A leucine on a strand, just past a pair of glycines, marks the site considered here on a polyketide cyclase from Thermodesulfobacteriota. Around it lie other hydrophobic side chains, along with an arginine and a serine.

The target sequence: MSPPRGFSKRLDAAGGHVWRLITDTRSWPHWGPSVRAVDCGDRFIHAGSSGRILTPIGIWVPFSAETFDPGRYWDWRVGGLAATGHRVAPIGPNRCRLTFTVPAWAFGYGLVCRLALNRIDRWLAQAGNRYGG

The binder is a nanobody, and it starts as: EVQLLESGGGEVQPGGSLRLSCAASGFTFSKYVMSWYRQAPGKQREWVSVIDKGGRTNYAESVKGRFTISRDNAKNTLYLQMSSLRAEDTAVYYCARVSFSAYYGPIFSWGQGTLVTVKP

Co-folded model of the target and the binder:
Amino acid sequence: MSPPRGFSKRLDAAGGHVWRLITDTRSWPHWGPSVRAVDCGDRFIHAGSSGRILTPIGIWVPFSAETFDPGRYWDWRVGGLAATGHRVAPIGPNRCRLTFTVPAWAFGYGLVCRLALNRIDRWLAQAGNRYGG
Amino acid sequence: EVQLLESGGGEVQPGGSLRLSCAASGFTFSKYVMSWYRQAPGKQREWVSVIDKGGRTNYAESVKGRFTISRDNAKNTLYLQMSSLRAEDTAVYYCARVSFSAYYGPIFSWGQGTLVTVKP
Repeated sequence: MSPPRGFSKRLDAAGGHVWRLITDTRSWPHWGPSVRAVDCGDRFIHAGSSGRILTPIGIWVPFSAETFDPGRYWDWRVGGLAATGHRVAPIGPNRCRLTFTVPAWAFGYGLVCRLALNRIDRWLAQAGNRYGG
Repeated sequence: EVQLLESGGGEVQPGGSLRLSCAASGFTFSKYVMSWYRQAPGKQREWVSVIDKGGRTNYAESVKGRFTISRDNAKNTLYLQMSSLRAEDTAVYYCARVSFSAYYGPIFSWGQGTLVTVKP
């Protein structure tokens, strides 16, 4: 069994700001290439959160948060399958490292992860405008 | 070409049981995640159950304890054993192969569906 692959990017934003962004379900369609829409009762996910996402091919699929370590890490199941992991590690007061991990069954999803990380970085480069303060 | 053919649907009384089958061809069945979805008239297709390559399973909360997904890799066949059926289980049931696009993420190949009707 191969270990999960991790894809990382250094971000010029505080870890708490990035954490708030990646847990905000309203943000997911803007940076998550596999998420076109979200139907979830929790705006910000927490342990046990569940809902549905609309996939790029037009099908709604349920999700549930599985591991949730506030401020540090969360992962989820989508359609009952282990999906991505998301880890925020502060590097300094205004910088962090964001890491997405890919489950073994989704071999090759790294391209989508890198695209998502680049979108988040670009969004944060414009970030004096809008997120969480 | 991927082909998935569901069978085993029919009419059943509440509390009854049915076993659905999905005959697969055109791909190496044992190497893929397989799933069941269902679609009631006028509603969105919804996830029912999944089984991965190693035989690990998961279920939608609404069917947990009543439905059992299984696979027979030697026969290239996916199964769904349904018991304690309820009116809300009435739907067309679809077999799905879950595959992966590096560009689009998870994608699905669908069968034609088999109708399950649970009489009121």

Residues are numbered sequentially along each chain, without an antibody numbering scheme. Every structure and outcome that follows is a computed prediction, and none has been checked in the laboratory.

At the start, binder Val33 and Val50 rest against target Leu81, while binder Trp47 and Asn58 hydrogen-bond to the backbone of target Gly79 and Gly80, respectively. From the binder's CDR3 loop, Phe100 meets target Ala106 and Tyr109, and Phe108 meets target Ile57. Each design is built on the best one so far, called the reference, and compared with it.

What happens when binder Val33 in CDR1 grows by one carbon, as Val33→Leu?

Result: Predicted affinity is far lower. Valine lies against target Leu81, but with leucine the calculation finds no reliable placement for the nanobody. The longer side chain may not fit, though there are no trustworthy new contacts to confirm this. The starting design remains the reference.

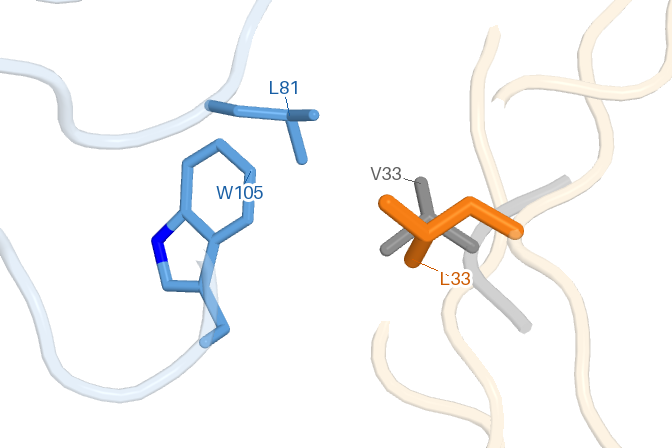
Binder Val33→Leu is shown near target Leu81 and Trp105, with the old side chain gray, the new one orange and the target's residues blue. Only one of the repeated predictions is pictured each time, with dashes for its possible hydrogen bonds; a bond that most other predictions lack is treated as absent in the text.

How does CDR3 respond to Tyr104→Phe together with Phe108→Ile?

Result: The design underperforms in silico. In the reference, binder Tyr104 only grazes target Pro56, and binder Phe108 rests on target Ile57. The edits remove a hydroxyl from one and an aromatic ring from the other. The new pose is uncertain, and neither loss can be singled out.

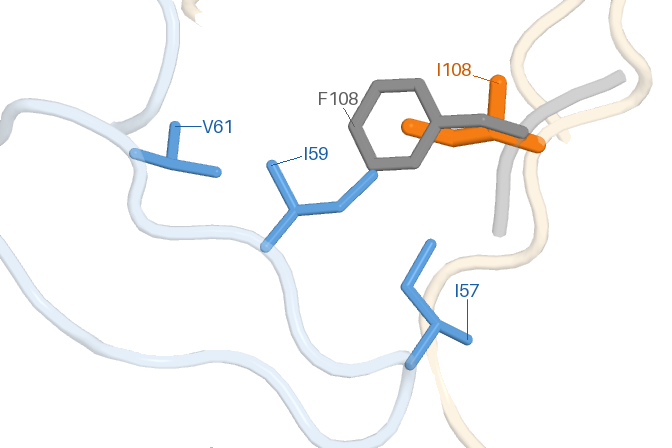
Binder Phe108→Ile appears with target Ile57, Ile59 and Val61.

What about Gly105→Thr with Phe108→Val, in the same loop?

Result: The calculation strongly disfavors the pair. Binder Gly105 sits just within reach of target Ser34, Tyr109 and Val112. Threonine could crowd that spot, while valine could fall short of target Ile57, which the phenylalanine reaches. Both ideas are guesses, since the edited complex cannot be modelled with confidence.

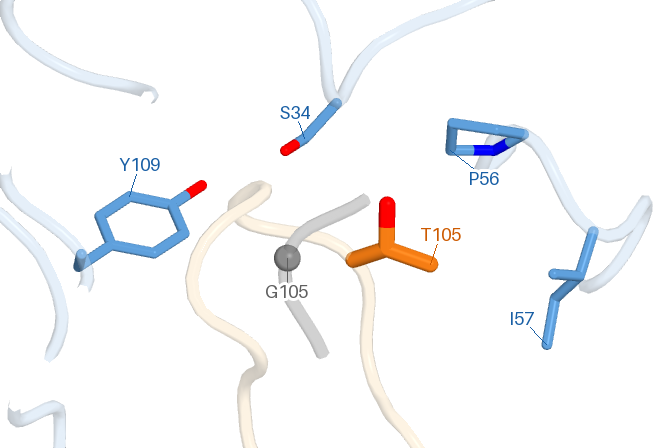
Binder Gly105→Thr is drawn among target Ser34, Pro56, Ile57 and Tyr109.

Suppose Asn58→Gly in CDR2 accompanies Tyr104→Leu in CDR3?

Result: This combination is expected to hurt. Glycine lacks the side chain with which binder Asn58 hydrogen-bonds to the backbone of target Gly80, a plausible cost. Yet the ring near target Pro56 is gone too, and no dependable pose emerges. The reference is still the starting design.

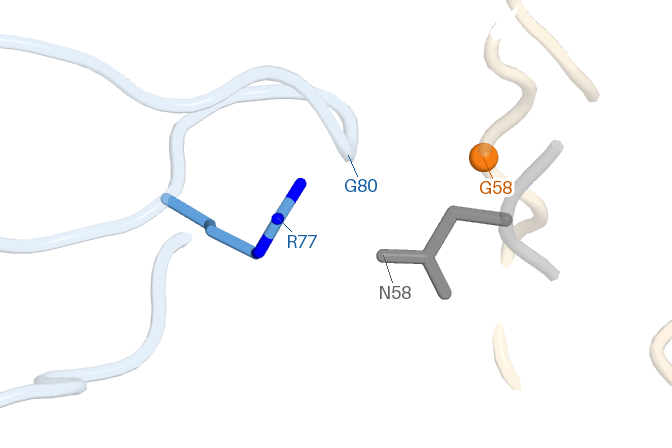
Binder Asn58→Gly is shown beside target Arg77 and Gly80.

What comes of pairing Val33→Pro in CDR1 with Asp52→Glu in CDR2?

Result: Predicted affinity is far higher, and this design becomes the reference. Binder Pro33 keeps the contact with target Leu81 and adds target Trp105. Binder Asp52 has no steady partner, whereas glutamate, one carbon longer, forms a salt bridge with target Arg77 and leans on target Leu81. Elsewhere, binder Val98 gains target Leu81 and binder Phe108 gains target Val61. Against this, binder Gln44 stops packing against target Trp60, and binder Arg56 comes near the like-charged target Arg77.

A compact ring against hydrophobic side chains and an acid long enough to reach the arginine both make chemical sense, but the credit cannot be divided between them.

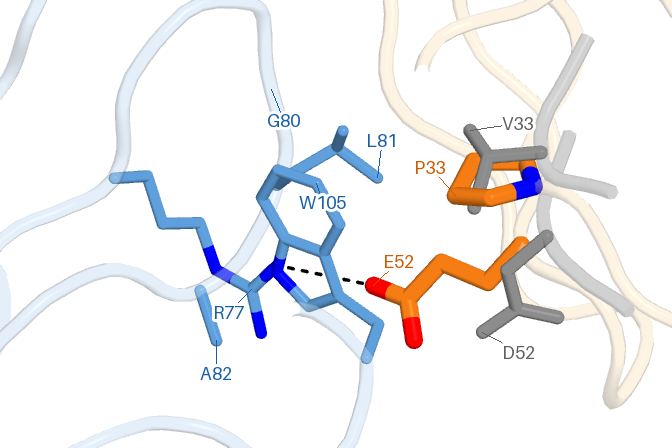
Binder Val33→Pro and Asp52→Glu appear with target Arg77, Gly80, Leu81 and Trp105.

Back in CDR3, what do Pro106→Leu and Phe108→Ile do together?

Result: The calculation sees little difference, so neither edit is kept. Binder position 106 makes only glancing contacts either way, with target Ser34, Ile57 and Tyr109 as proline and with target Thr55 and Ile57 as leucine. Binder Phe108 spans target Ile57, Ile59 and Val61, of which isoleucine retains only Ile59. The tie could reflect two small effects or two opposing ones.

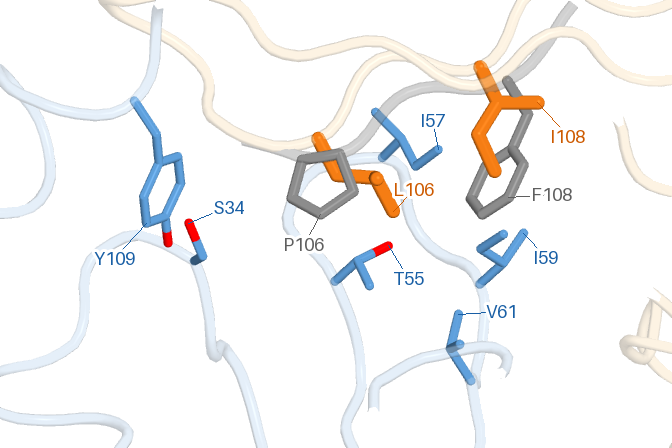
Binder Pro106→Leu and Phe108→Ile are drawn with target Ser34, Thr55, Ile57, Ile59, Val61 and Tyr109.

How does the binder fare with Phe100→Ile and Ile107→Thr, both in CDR3?

Result: It outperforms the reference in silico, and both edits are carried forward. Binder Ile100 keeps the phenylalanine's contacts with target Ala106, Gly108 and Tyr109, and trades target Phe107 for Trp105. Binder Thr107 merely brushes target Ile57, where isoleucine sits snugly. Reaching the tryptophan may outweigh that loosening, although neither edit is tried alone.

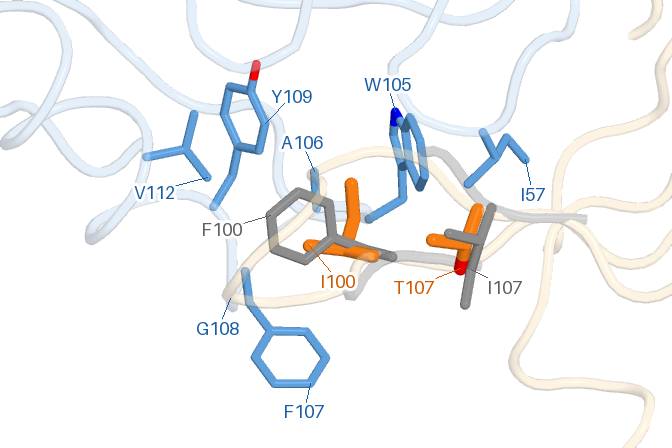
Binder Phe100→Ile and Ile107→Thr are shown with target Ile57 and the stretch from Trp105 to Tyr109.

And Pro106→Leu by itself, on this reference?

Result: The edit is expected to help, and it joins the reference. Proline only skims target Ser34 and Tyr109, while leucine settles against target Trp105, probably burying more hydrophobic surface. The earlier design with this leucine lacks that contact, which suggests that its value depends on the neighboring binder residues.

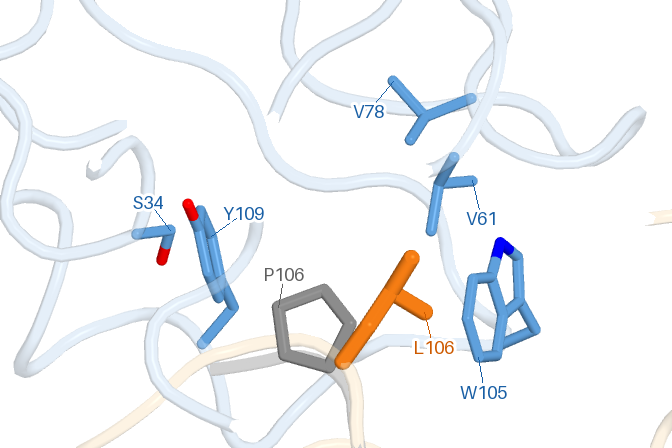
Binder Pro106→Leu appears among target Ser34, Val61, Val78, Trp105 and Tyr109.

What does a single methyl group do next door, in Gly105→Ala?

Result: Predicted affinity is lower, so glycine stays. Alanine turns faint contacts with target Ser34 and Tyr109 into firm ones, so the contacts alone do not explain the loss. Perhaps the loop needs a backbone shape, or a closeness of approach, that glycine best allows.

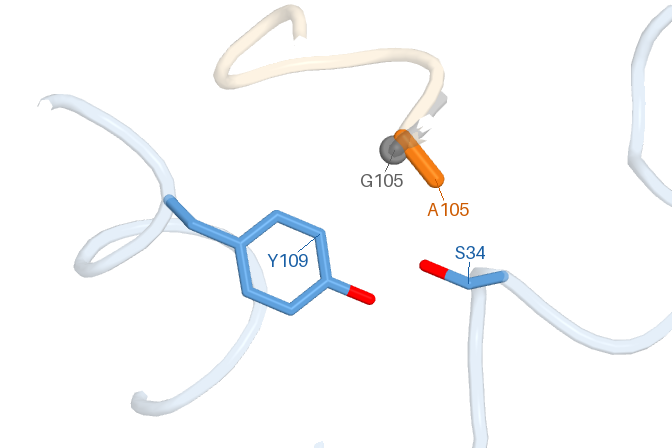
Binder Gly105→Ala is drawn beside target Ser34 and Tyr109.

What if two side chains grow, with Asn58→Gln in CDR2 and Leu106→Trp in CDR3?

Result: The pair is disfavored by the calculation and set aside. Binder Gln58 still touches target Gly80 but loses the hydrogen bond to its backbone. Binder Trp106 keeps target Trp105 and extends to target Val78 and Leu81. Hydrogen bonds demand precise geometry, so the longer amide may cost more than the broader packing returns, or the tryptophan may itself be too bulky.

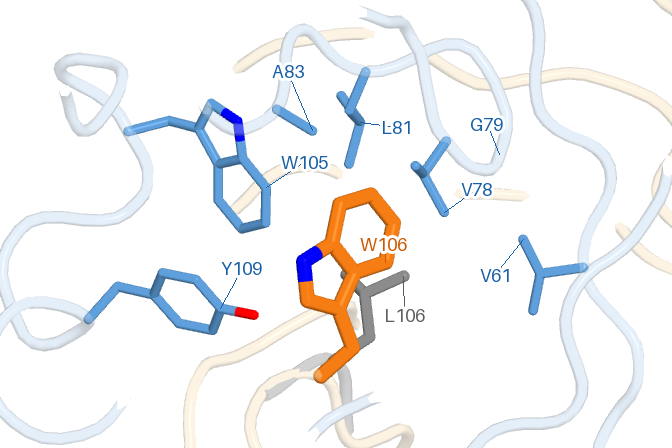
Binder Leu106→Trp is shown with surrounding target residues, including Val78, Leu81 and Trp105.

Where does isoleucine in both CDR1 and CDR3 lead, through Pro33→Ile and Gly105→Ile?

Result: The design underperforms in silico by a wide margin and is dropped. Binder Ile33 touches target Leu81 and Trp105 just as proline does, while binder Ile105 meets target Pro56 instead of glycine's usual neighbors. Binder Gln44 regains target Trp60, but binder Val98 loses target Leu81 and Trp105, and binder Ile100 loses target Tyr109. Added bulk at either edited position may be pushing CDR3 out of place.

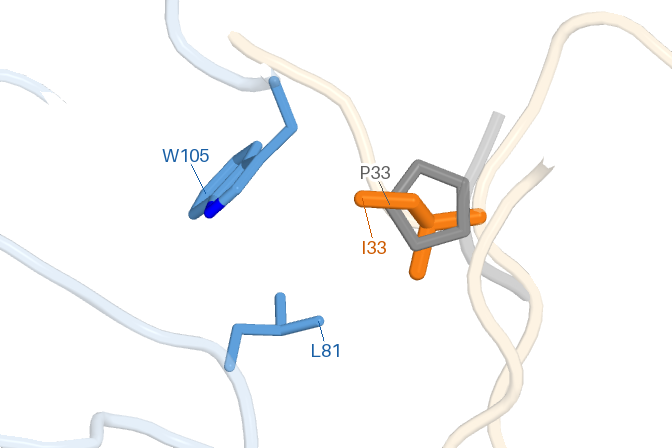
Binder Pro33→Ile appears next to target Leu81 and Trp105.

How about Ser101→His with Gly105→Pro, within CDR3?

Result: These edits are expected to hurt, and the reference stands. Binder position 101 stays at the fringe of target Val112 with either side chain. Binder Pro105 presses on target Ser34, Tyr109 and Val112, but its neighbor Leu106 comes away from target Trp105. Proline restricts the backbone, and it may reshape the loop at the expense of a more useful contact.

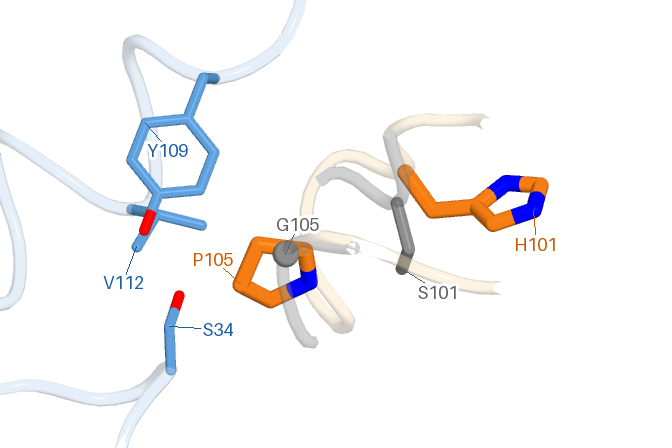
Binder Ser101→His and Gly105→Pro are drawn with target Ser34, Tyr109 and Val112.

What follows from Leu106→Ile and Phe108→Ile, which keep both CDR3 positions hydrophobic?

Result: Predicted affinity falls, and neither edit is retained. Binder Ile106 contacts target Val78 in place of Trp105. Binder Ile108 hardly reaches target Ile57, whereas phenylalanine covers both it and target Val61. Shape and reach seem to matter beyond hydrophobicity, though the blame could lie with either edit.

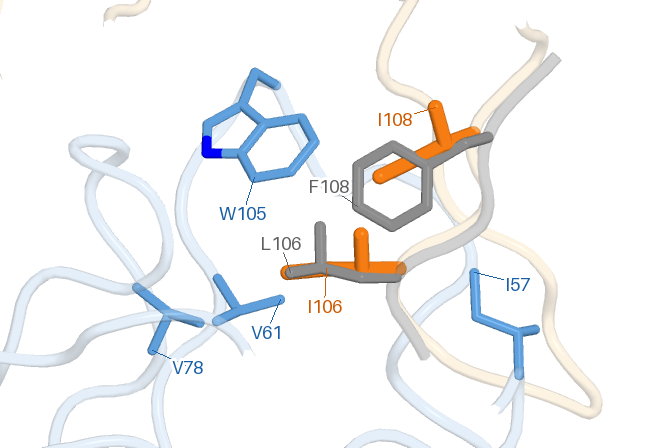
Binder Leu106→Ile and Phe108→Ile are shown with target Ile57, Val61, Val78 and Trp105.

What is the effect of a longer, flexible side chain in CDR3, Ala102→Met?

Result: Predicted affinity is essentially unchanged, and alanine stays. Both side chains lie against target Leu111, on a helix. Methionine finds no additional partner, which suggests there is room here but little to gain from it.

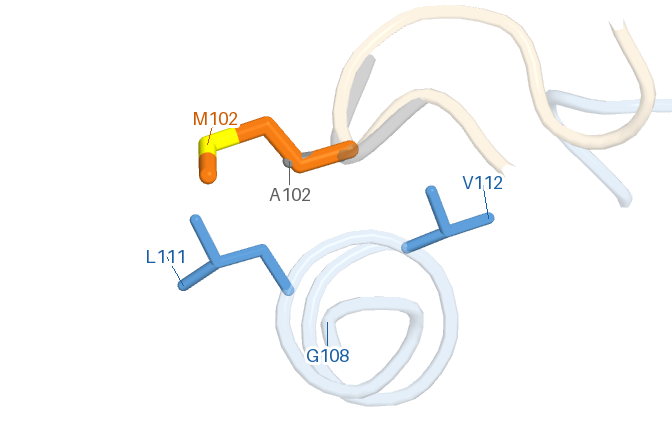
Binder Ala102→Met appears near target Gly108, Leu111 and Val112.

What does the calculation make of Asn58→Tyr in CDR2 with Gly105→Val in CDR3?

Result: The design is heavily disfavored. Binder Tyr58 still rests on target Gly80 but gives up the hydrogen bond to its backbone, instead bonding to and lying against target Arg77. Binder Val105 contacts target Ser34 and Tyr109 and makes a backbone hydrogen bond to that serine. Meanwhile, binder Glu52 loses its contact with target Leu81. The new interactions apparently fail to repay the lost ones, or the possible strain of replacing glycine.

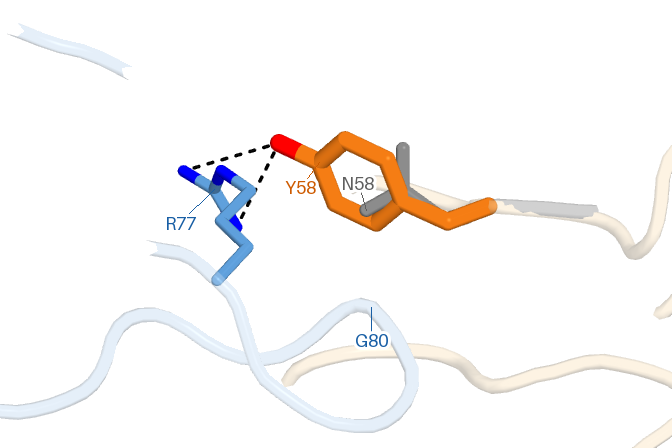
Binder Asn58→Tyr is drawn beside target Arg77 and Gly80.

The best design overall therefore carries Val33→Pro, Asp52→Glu, Phe100→Ile, Pro106→Leu and Ile107→Thr. Its predicted affinity is far higher than that of the starting design, and its interface is modelled with confidence.

Its sequence: EVQLLESGGGEVQPGGSLRLSCAASGFTFSKYPMSWYRQAPGKQREWVSVIEKGGRTNYAESVKGRFTISRDNAKNTLYLQMSSLRAEDTAVYYCARVSISAYYGLTFSWGQGTLVTVKP

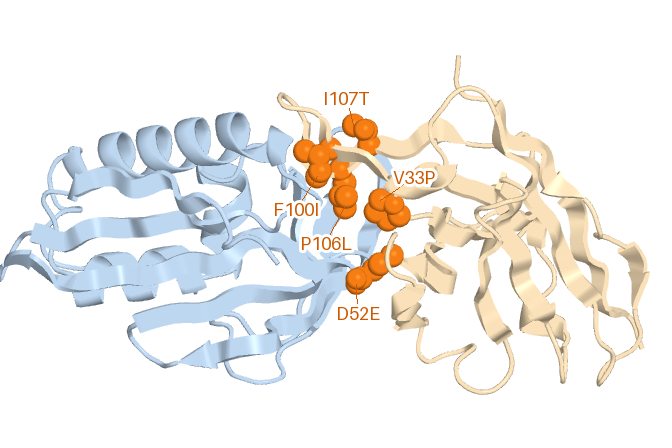
The whole final complex is shown with the target pale blue, the binder pale orange and the side chains that differ from the start as orange spheres.

So what does this target want from a binder? The predictions favor well-fitted aliphatic side chains around target Leu81 and Trp105, supplied by binder Pro33, Val50, Val98, Ile100 and Leu106. Beside that patch, they favor an acid that reaches target Arg77, as binder Glu52 does, and hydrogen bonds from binder Trp47 and Asn58 to the backbone of target Gly79 and Gly80. Aromatic rings cover the flanks: binder Phe108 on target Ile57 and Val61, binder Trp110 on target Ile59, binder Tyr103 on target Leu111 and binder Tyr104 on target Pro56.

The predictions also favor keeping glycine at binder position 105, since every design that replaces it underperforms, even with alanine alone. They argue against leucine at binder position 33. More tentatively, because the evidence comes from paired edits, they argue against isoleucine there, against replacing binder Asn58, against shrinking binder Phe108, and against isoleucine or tryptophan at binder position 106. Above all, they do not reward added contacts that disturb the packing around target Leu81 and Trp105.